The target is a DUF402 domain-containing protein from Deinococcus.

Target sequence: MHPIKVSLHDTWLNLHTEPKGVRPVDRYQRTGFGLYVARPFQNHPRIRYWEAHLIPELGLQVNVFHYHPDCKASHDYYLDVMRIEQKGHQWCTEDYYLDLLVYQGSHARILDTDEYLHAVQDGTLSAENAEFALMTAHKTLNNLGAFGYDMDAWLASEGIELFWKPEAVTSR

Starting nanobody, numbered sequentially along the chain: QVQLVESGGALVQPGGSLRLSCAASGFIFPILQMRWYRQAPGKEREWVAGMIVFTGSKSYEDSVKGRFTISRDDARNTVYLQMNSLKPEDTAVYYCNVYSGGDYWGQGTQVTVSS

Here is the predicted structure of the unmutated complex.
């Protein structure tokens, strides 16, 4: 069982500190609802590039991965359930184990319930944070279902419009 | 050089108290998490308490809640574990763990709770 994964985004230094290291960021952009981040994955066997929107009000990080040419995704969006806190130019994320895979217009699935339950049982997740994570995951799934799993339509109802880079991203 | 220096381990009677310290130095990147683990003889290392530096959020393993308190001295890059109402089952080597662009471990400090 791993501890809570924490990361730090420094939008002045363009650095993302995450569990496995410190990564240069190609672009940060503050939005009316959070923070956009884009950077390559170096030496990853399947993923060459990562984009995300951190959305504190929803308790979500919405991820889009761009894969190497001979790899393919099985999902359209990957959602991390987390607390997100901003202090000035720095943003901290606390990942609470539960994730959602979204298949746009079709369905969604909650992942890693077993890791979540272990974290609750051993005290890694406080009762308060465990409640937040579970409520966020289920609220997200219910809202997606209410919009026919059209995530753009759901987020528009929340006043949120995401933007992404074109599929063929060349960098570095 | 990154260094973690633990101290404060001792022999103490049941019901007693100890304060463990872990002094962190040589870190270039932000310290994101500071944690305490323990390992009793013949057992796997287990998580005891953790603190997220940015938010100040603290968490504890259920068996130590209300008895142990994690805290940090920002000026000295030192994390503490205040251990009250100690029990024989708290006997272990206690390890400091720091996350800062990677995981770093201290050498451990022995806590023994015995009559």
């Amino acid at each position: 069982m791993h501890p809570i994964k924490v990361s730090l985004h420094d939008t002045w230094l363009n650095l993302h500190t995450e569990p496995k290291g410190v990564r240069p960021v190609d672009r940060y952009q503050r939005t009316g609802f959070g923070l956009y981040v884009a950077r390559p994955f170096q030496n990853h066997p399947r993923i060459r590039y990562w984009e995300a929107h951190l959305i504190p009000e929803l308790g979500l990080q919405v991820n889009v991965f761009h894969y190497h040419p001979d790899c393919k995704a099985s999902h359209d969006y990957y959602l991390d359930v987390m607390r997100i806190e901003q202090k000035g130019h720095q943003w901290c994320t606390e990942d609470y184990y539960l994730d959602l895979l979204v298949y746009q217009g079709s369905h969604a699935r909650i992942l890693d319930t077993d890791e979540y339950l272990h974290a609750v049982q051993d005290g890694t997740l406080s009762a308060e944070n465990a409640e937040f994570a579970l409520m966020t995951a289920h609220k997200t799934l219910n809202n997606l279902g209410a919009f026919g799993y059209d995530m753009d339509a759901w987020l528009a109802s929340e006043g949120i419009e995401l933007f992404w880079k074109p599929e063929a991203v060349t960098s570095r | 050089q990154v260094q973690l220096v633990e101290s404060g381990g001792a022999l103490v009677q049941p019901g007693g108290s100890l304060r463990l310290s872990c002094a962190a130095s040589g870190f270039i990147f932000p310290i994101l998490q500071m944690r305490w683990y323990r390992q009793a003889p013949g057992k796997e290392r287990e998580w005891v308490a953790g603190m997220i530096v940015f938010t100040g959020s603290k968490s504890y393993e259920d068996s130590v809640k209300g008895r142990f308190t994690i805290s940090r001295d920002d000026a000295r890059n030192t994390v503490y574990l205040q251990m009250n109402s100690l029990k024989p089952e708290d006997t272990a080597v206690y390890y400091c763990n720091v996350y800062s662009g990677g995981d770093y471990w201290g050498q451990g400090t022995q806590v023994t709770v015995s009559s």

All structures and binding effects here are predicted by computer, with no experimental measurements behind them.

Q: The binder's Q33, in CDR1, hydrogen-bonds to the backbone of target I4 and rests against target V6. What does Q33L do?

A: It ranks worse than the start and is dropped. Leucine keeps the V6 contact but has no polar group to bond with I4, a likely cause. Binder T55 also loses its hydrogen bond to target E94.

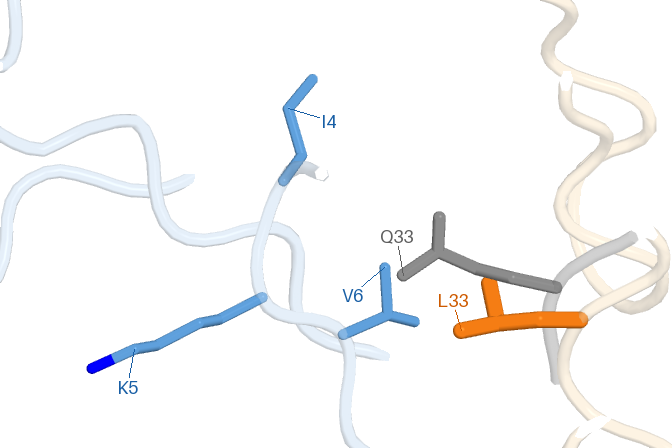
Q33L near target I4, K5 and V6, with the old side chain gray, the new one orange and target residues blue. Only one of the repeated predictions is pictured each time, with dashes for its possible hydrogen bonds; the discussion ignores those that don't recur across predictions.

Q: In CDR3, binder G102 only grazes target P19. How does G102W fare?

A: Predicted affinity decreases, so glycine stays. Tryptophan reaches target G21, but that contact may not repay the cost of fitting a large ring into the loop.

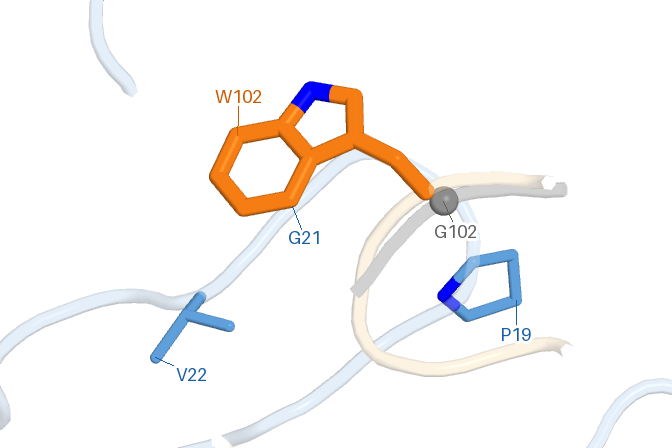
G102W near target P19, G21 and V22.

Q: What about G102P, at the same light contact with target P19?

A: This also ranks worse and is dropped. Proline grazes P19 just as glycine does, so contacts do not explain the result. Both replacements may restrict a backbone that needs glycine's freedom.

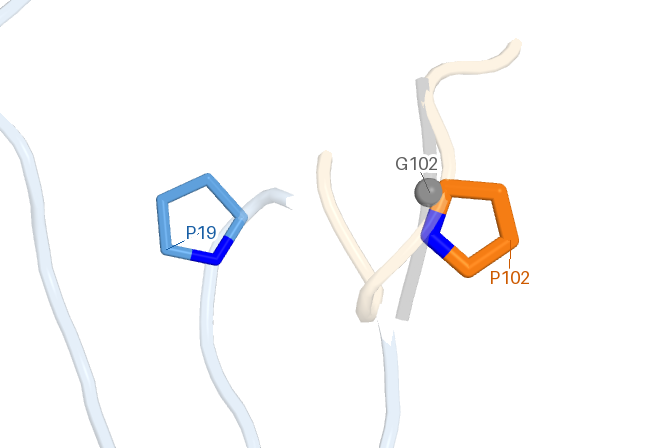
G102P beside target P19.

Q: Binder L32, in CDR1, lies against the target's strand residues V6, S7, L8 and T17. What follows from L32W?

A: The design ranks far worse and is discarded. It has no reliable modelled pose, perhaps because tryptophan is too bulky for the space leucine fills.

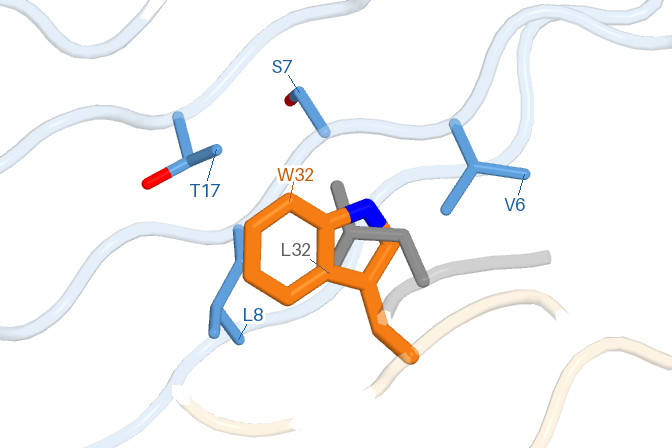
L32W among target V6, S7, L8 and T17.

Q: Binder L32 covers that same patch, and R35, also in CDR1, touches target P3. What happens with L32F and R35G together?

A: Predicted affinity decreases sharply, and neither is kept. The binder cannot be placed with confidence. A rigid ring at 32, the missing side chain at 35, or both could be responsible.

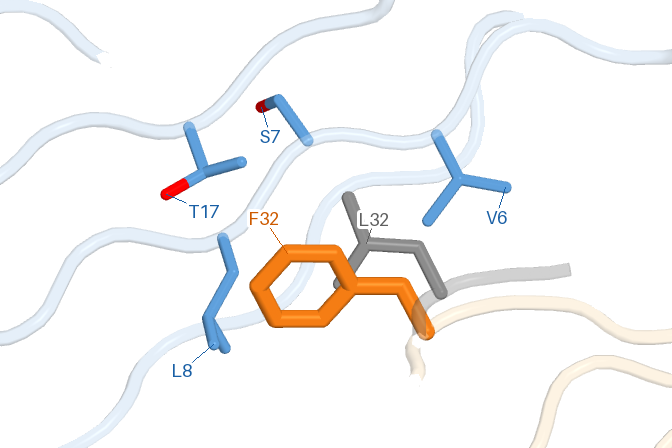
L32F with target V6, S7, L8 and T17.

Q: In CDR2, binder T55 leans on target E85 and hydrogen-bonds to target E94. What is the effect of T55N?

A: The design is predicted to bind more tightly and becomes the best design so far. N55 hydrogen-bonds to both glutamates. Its neutral amide can donate to each carboxylate, which probably suits this acidic spot.

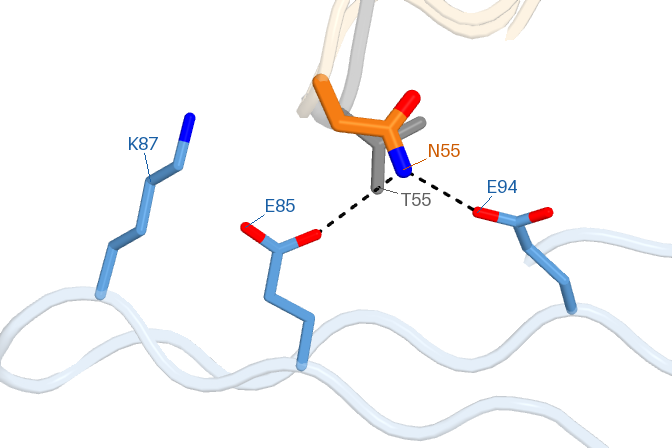
T55N near target E85, K87 and E94.

Q: Binder F54, in CDR2, nestles against target L8, E85, K87, Q90 and C92, with a backbone hydrogen bond to K87. How does F54H compare?

A: It ranks far worse than the T55N design, so F54 remains. Histidine keeps the K87 bond and C92 contact, hydrogen-bonds to E85 and touches E94, but no longer packs against L8, K87 or Q90. The new polar bond seems a poor substitute for phenylalanine's broad nonpolar surface.

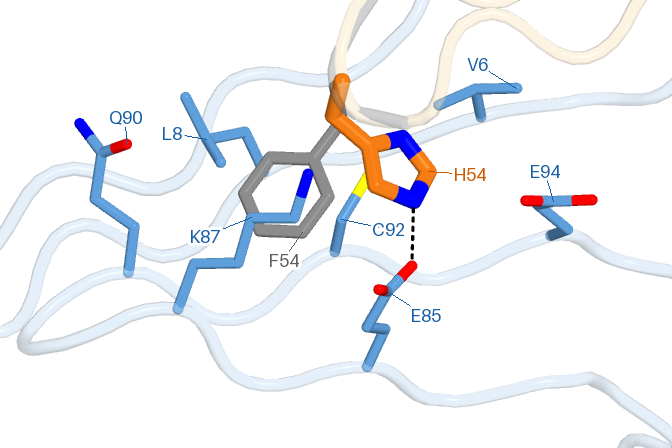
F54H among target L8, E85, K87, Q90, C92 and E94.

Q: Binder N55 bonds to target E85 and E94. Where does N55E leave the design?

A: It is predicted to bind much more weakly, and N55 stays. Both hydrogen bonds vanish, and the new negative charge sits close to E94, which likely repels it.

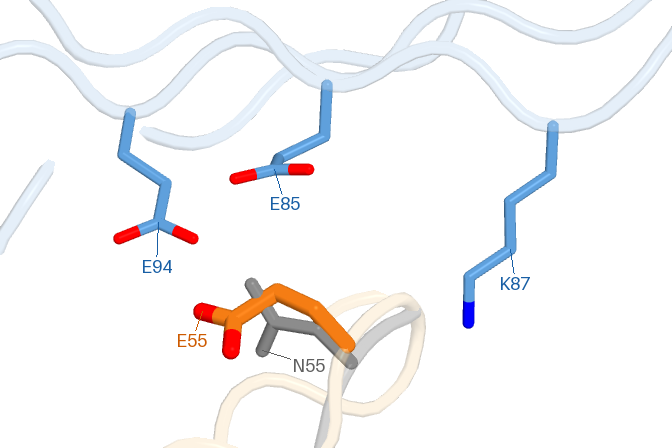
N55E near target E85, K87 and E94.

Q: Binder L32 now contacts target V6, L8 and T17, while G102 brushes target P19. What do L32D and G102Y do together?

A: The pair ranks far worse and is set aside, with no dependable pose. Burying aspartate against a largely nonpolar patch should be costly, but tyrosine at 102 may share the blame.

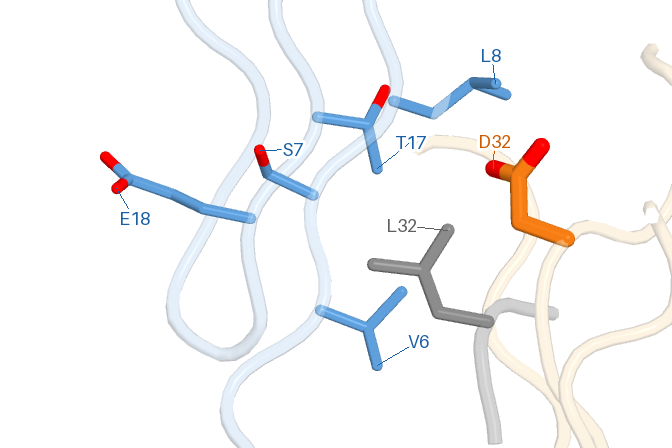
L32D near target V6, S7, L8, T17 and E18.

Q: Binder Q33 still bonds to the backbone of target I4 and touches V6. How does Q33V turn out?

A: Predicted affinity decreases greatly, so glutamine is retained. The binder's placement becomes uncertain. Like leucine, valine cannot make the I4 bond, and its shorter reach may also weaken the V6 contact.

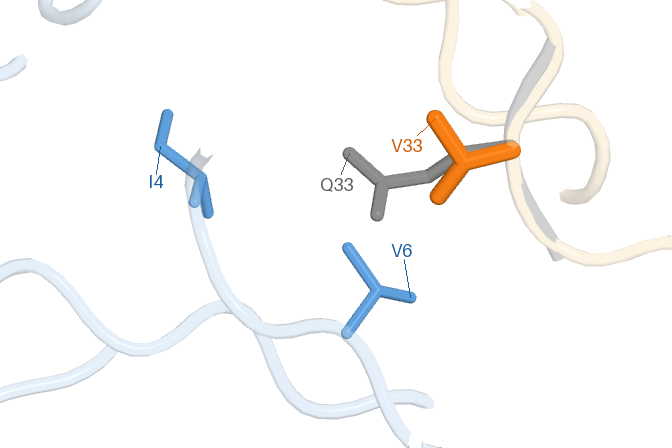
Q33V, laid onto the earlier design's pose, with target I4 and V6.

Q: Binder I52, in CDR2, touches target V6 and E94, and F54 occupies its site between target L8 and K87. What comes of I52S with F54W?

A: This round ranks far worse, and both are dropped. No trustworthy pose emerges. Serine could leave a gap and tryptophan could crowd its site, but their effects cannot be separated.

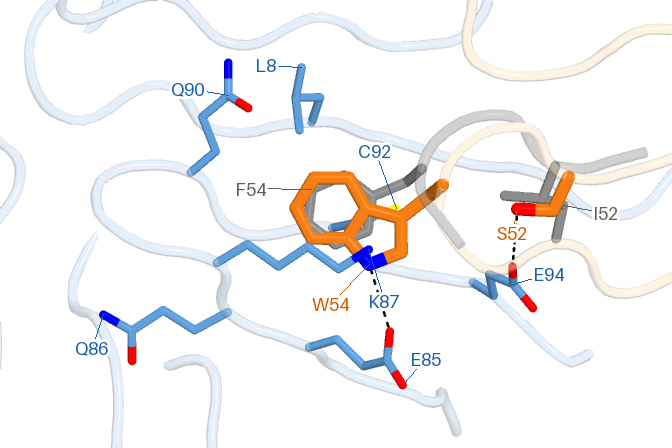
F54W and I52S near target L8, E85, K87, Q90, C92 and E94.

Q: Binder S57, in CDR2, has no lasting target contact, and Y99, in CDR3, rests on target P19. How do S57R and Y99H perform?

A: Predicted affinity increases, and both join T55N in the best design so far. R57 packs against target E94 and forms a salt bridge with it, though it also nears the positive target R83. H99 stays on P19, while binder G101 gains backbone-to-backbone hydrogen bonds with target E18 and P19. The salt bridge could help, as could a smaller residue at 99 letting CDR3 settle closer.

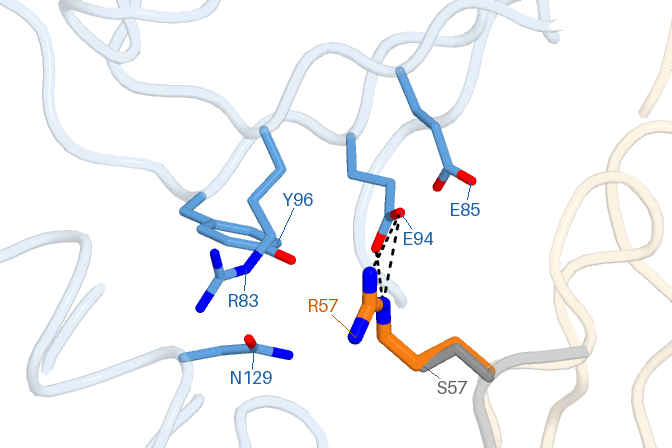
S57R near target R83, E85, E94 and Y96.

Q: Binder F54 holds its usual contacts, and S100, in CDR3, skims target E18 and P19. What results from F54M plus S100Y?

A: The design is predicted to bind far more weakly, so neither carries forward. M54 keeps E85, K87 and C92 but loses L8 and Q90, as histidine did. Y100 finds no stable partner, and binder G101 loses its bonds to E18 and P19. Either set of losses could matter.

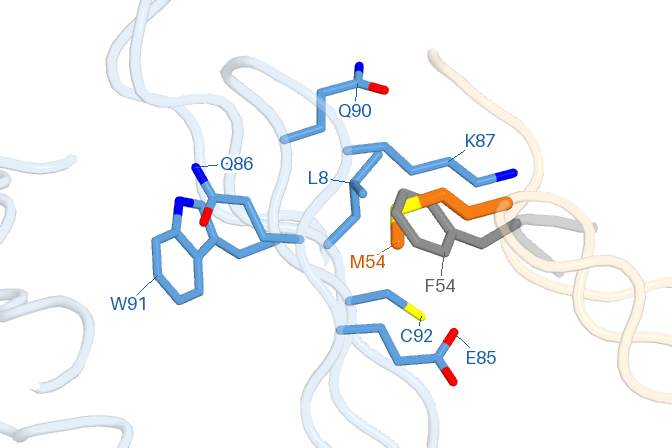
F54M among target L8, E85, K87, Q90 and C92.

Q: Binder F29, in CDR1, lies on target V22, and H99 on target P19. What do F29Y and H99N bring?

A: They rank better and enter the best design so far. Y29 keeps the V22 contact. N99 still packs against P19 and adds a hydrogen bond to its backbone, while binder G101 loses its own P19 bond. The short amide plausibly suits this exposed backbone, though neither mutation is tested alone.

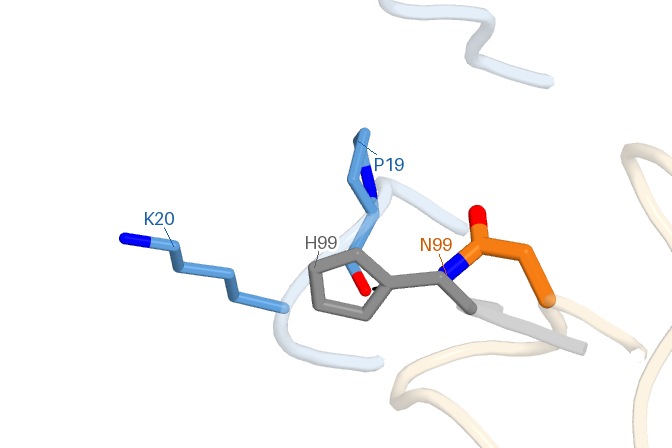
H99N beside target P19 and K20.

Q: Binder I52 sits against target V6 and E94. What does I52R change?

A: Predicted affinity decreases, and isoleucine stays. R52 keeps both contacts and adds a salt bridge to E94, but binder R57 stops packing against E94 and binder L32 loses target P19. Two arginines may be competing for one glutamate.

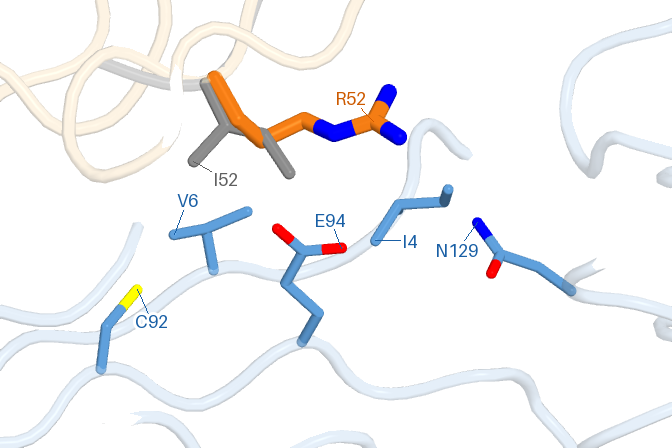
I52R near target I4, V6, C92 and E94.

Q: Binder R57 forms a salt bridge with target E94 and lies near target R83. What happens on reverting it with R57S?

A: The design ranks about the same, and R57 is left in place. Serine makes no persistent contact, so the salt bridge appears to add little, perhaps offset by repulsion from R83. This hints that Y99H drove the earlier gain, although the surrounding design has since changed.

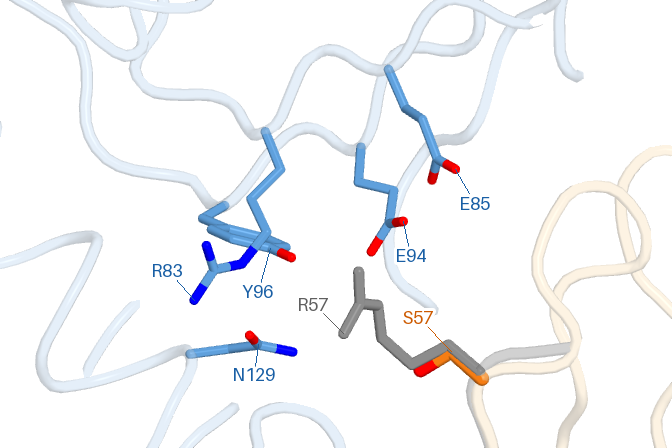
R57S near target R83, E85, E94 and Y96.

Q: Binder L32 now touches target E18 and P19 as well as V6, S7, L8 and T17. How does L32W fare in this setting?

A: It ranks far worse and is dropped again. Tryptophan retains only L8 and T17. Elsewhere, binder P30, W47 and N99 stop packing against target L8, G123 and P19, respectively, suggesting that the large ring pries the surfaces apart.

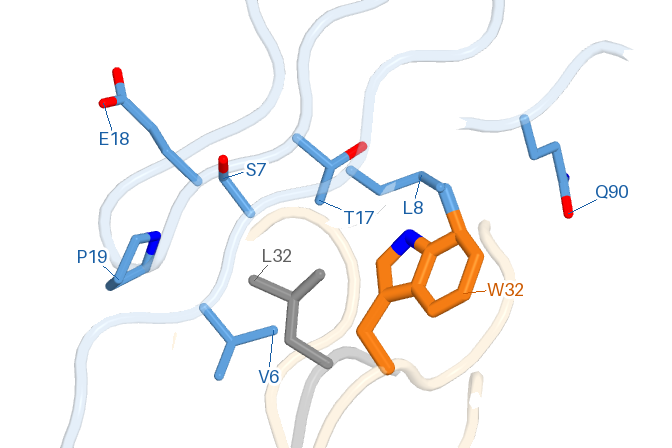
L32W among target V6, S7, L8, T17, E18 and P19.

Q: Binder N99 touches target P19 and bonds to its backbone, as the backbone of G102 now does too. What is the outcome of N99Y with G102S?

A: The design is predicted to bind much more weakly, and neither is kept. Y99 packs against E18 and P19 and bonds to the E18 backbone instead, while S102 has no regular contact. Binder G101 gains a backbone bond to target G21, but binder L32 loses E18 and P19. CDR3 seems to shift, and either mutation could be the cause.

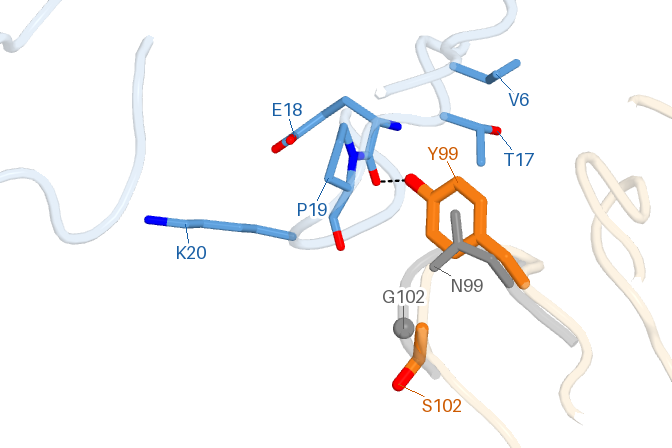
N99Y and G102S near target T17, E18, P19 and K20.

The best design overall carries F29Y, T55N, S57R and Y99N. It ranks far better than the start, and its interface is predicted with confidence.

Its sequence is: QVQLVESGGALVQPGGSLRLSCAASGFIYPILQMRWYRQAPGKEREWVAGMIVFNGRKSYEDSVKGRFTISRDDARNTVYLQMNSLKPEDTAVYYCNVNSGGDYWGQGTQVTVSS

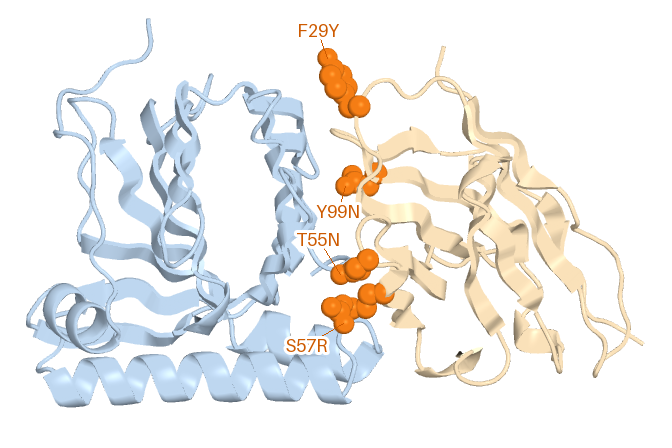
The final complex, with the target pale blue, the binder pale orange and side chains that differ from the start as orange spheres.

For this target, the predictions favor two closely fitted hydrophobic anchors on the binder: leucine at 32 against the target strands around V6, L8 and T17, and phenylalanine at 54 between target L8, K87 and C92. Isoleucine at 52 supports them over target V6. Binder Y29, P30, R35 and framework W47 add contacts, though their individual worth is untested.

Among polar groups, the predictions favor neutral amides: binder Q33 for the backbone of target I4, N55 for target E85 and E94, and, less certainly, N99 for the backbone of target P19. Glycine is preferred at binder 102, while 57 accepts arginine or serine. They argue against a bulky ring at 32, a nonpolar side chain at 33, histidine at 54, negative charge at 55 and an extra arginine at 52. A new hydrogen bond or salt bridge seems a poor trade when it costs existing packing.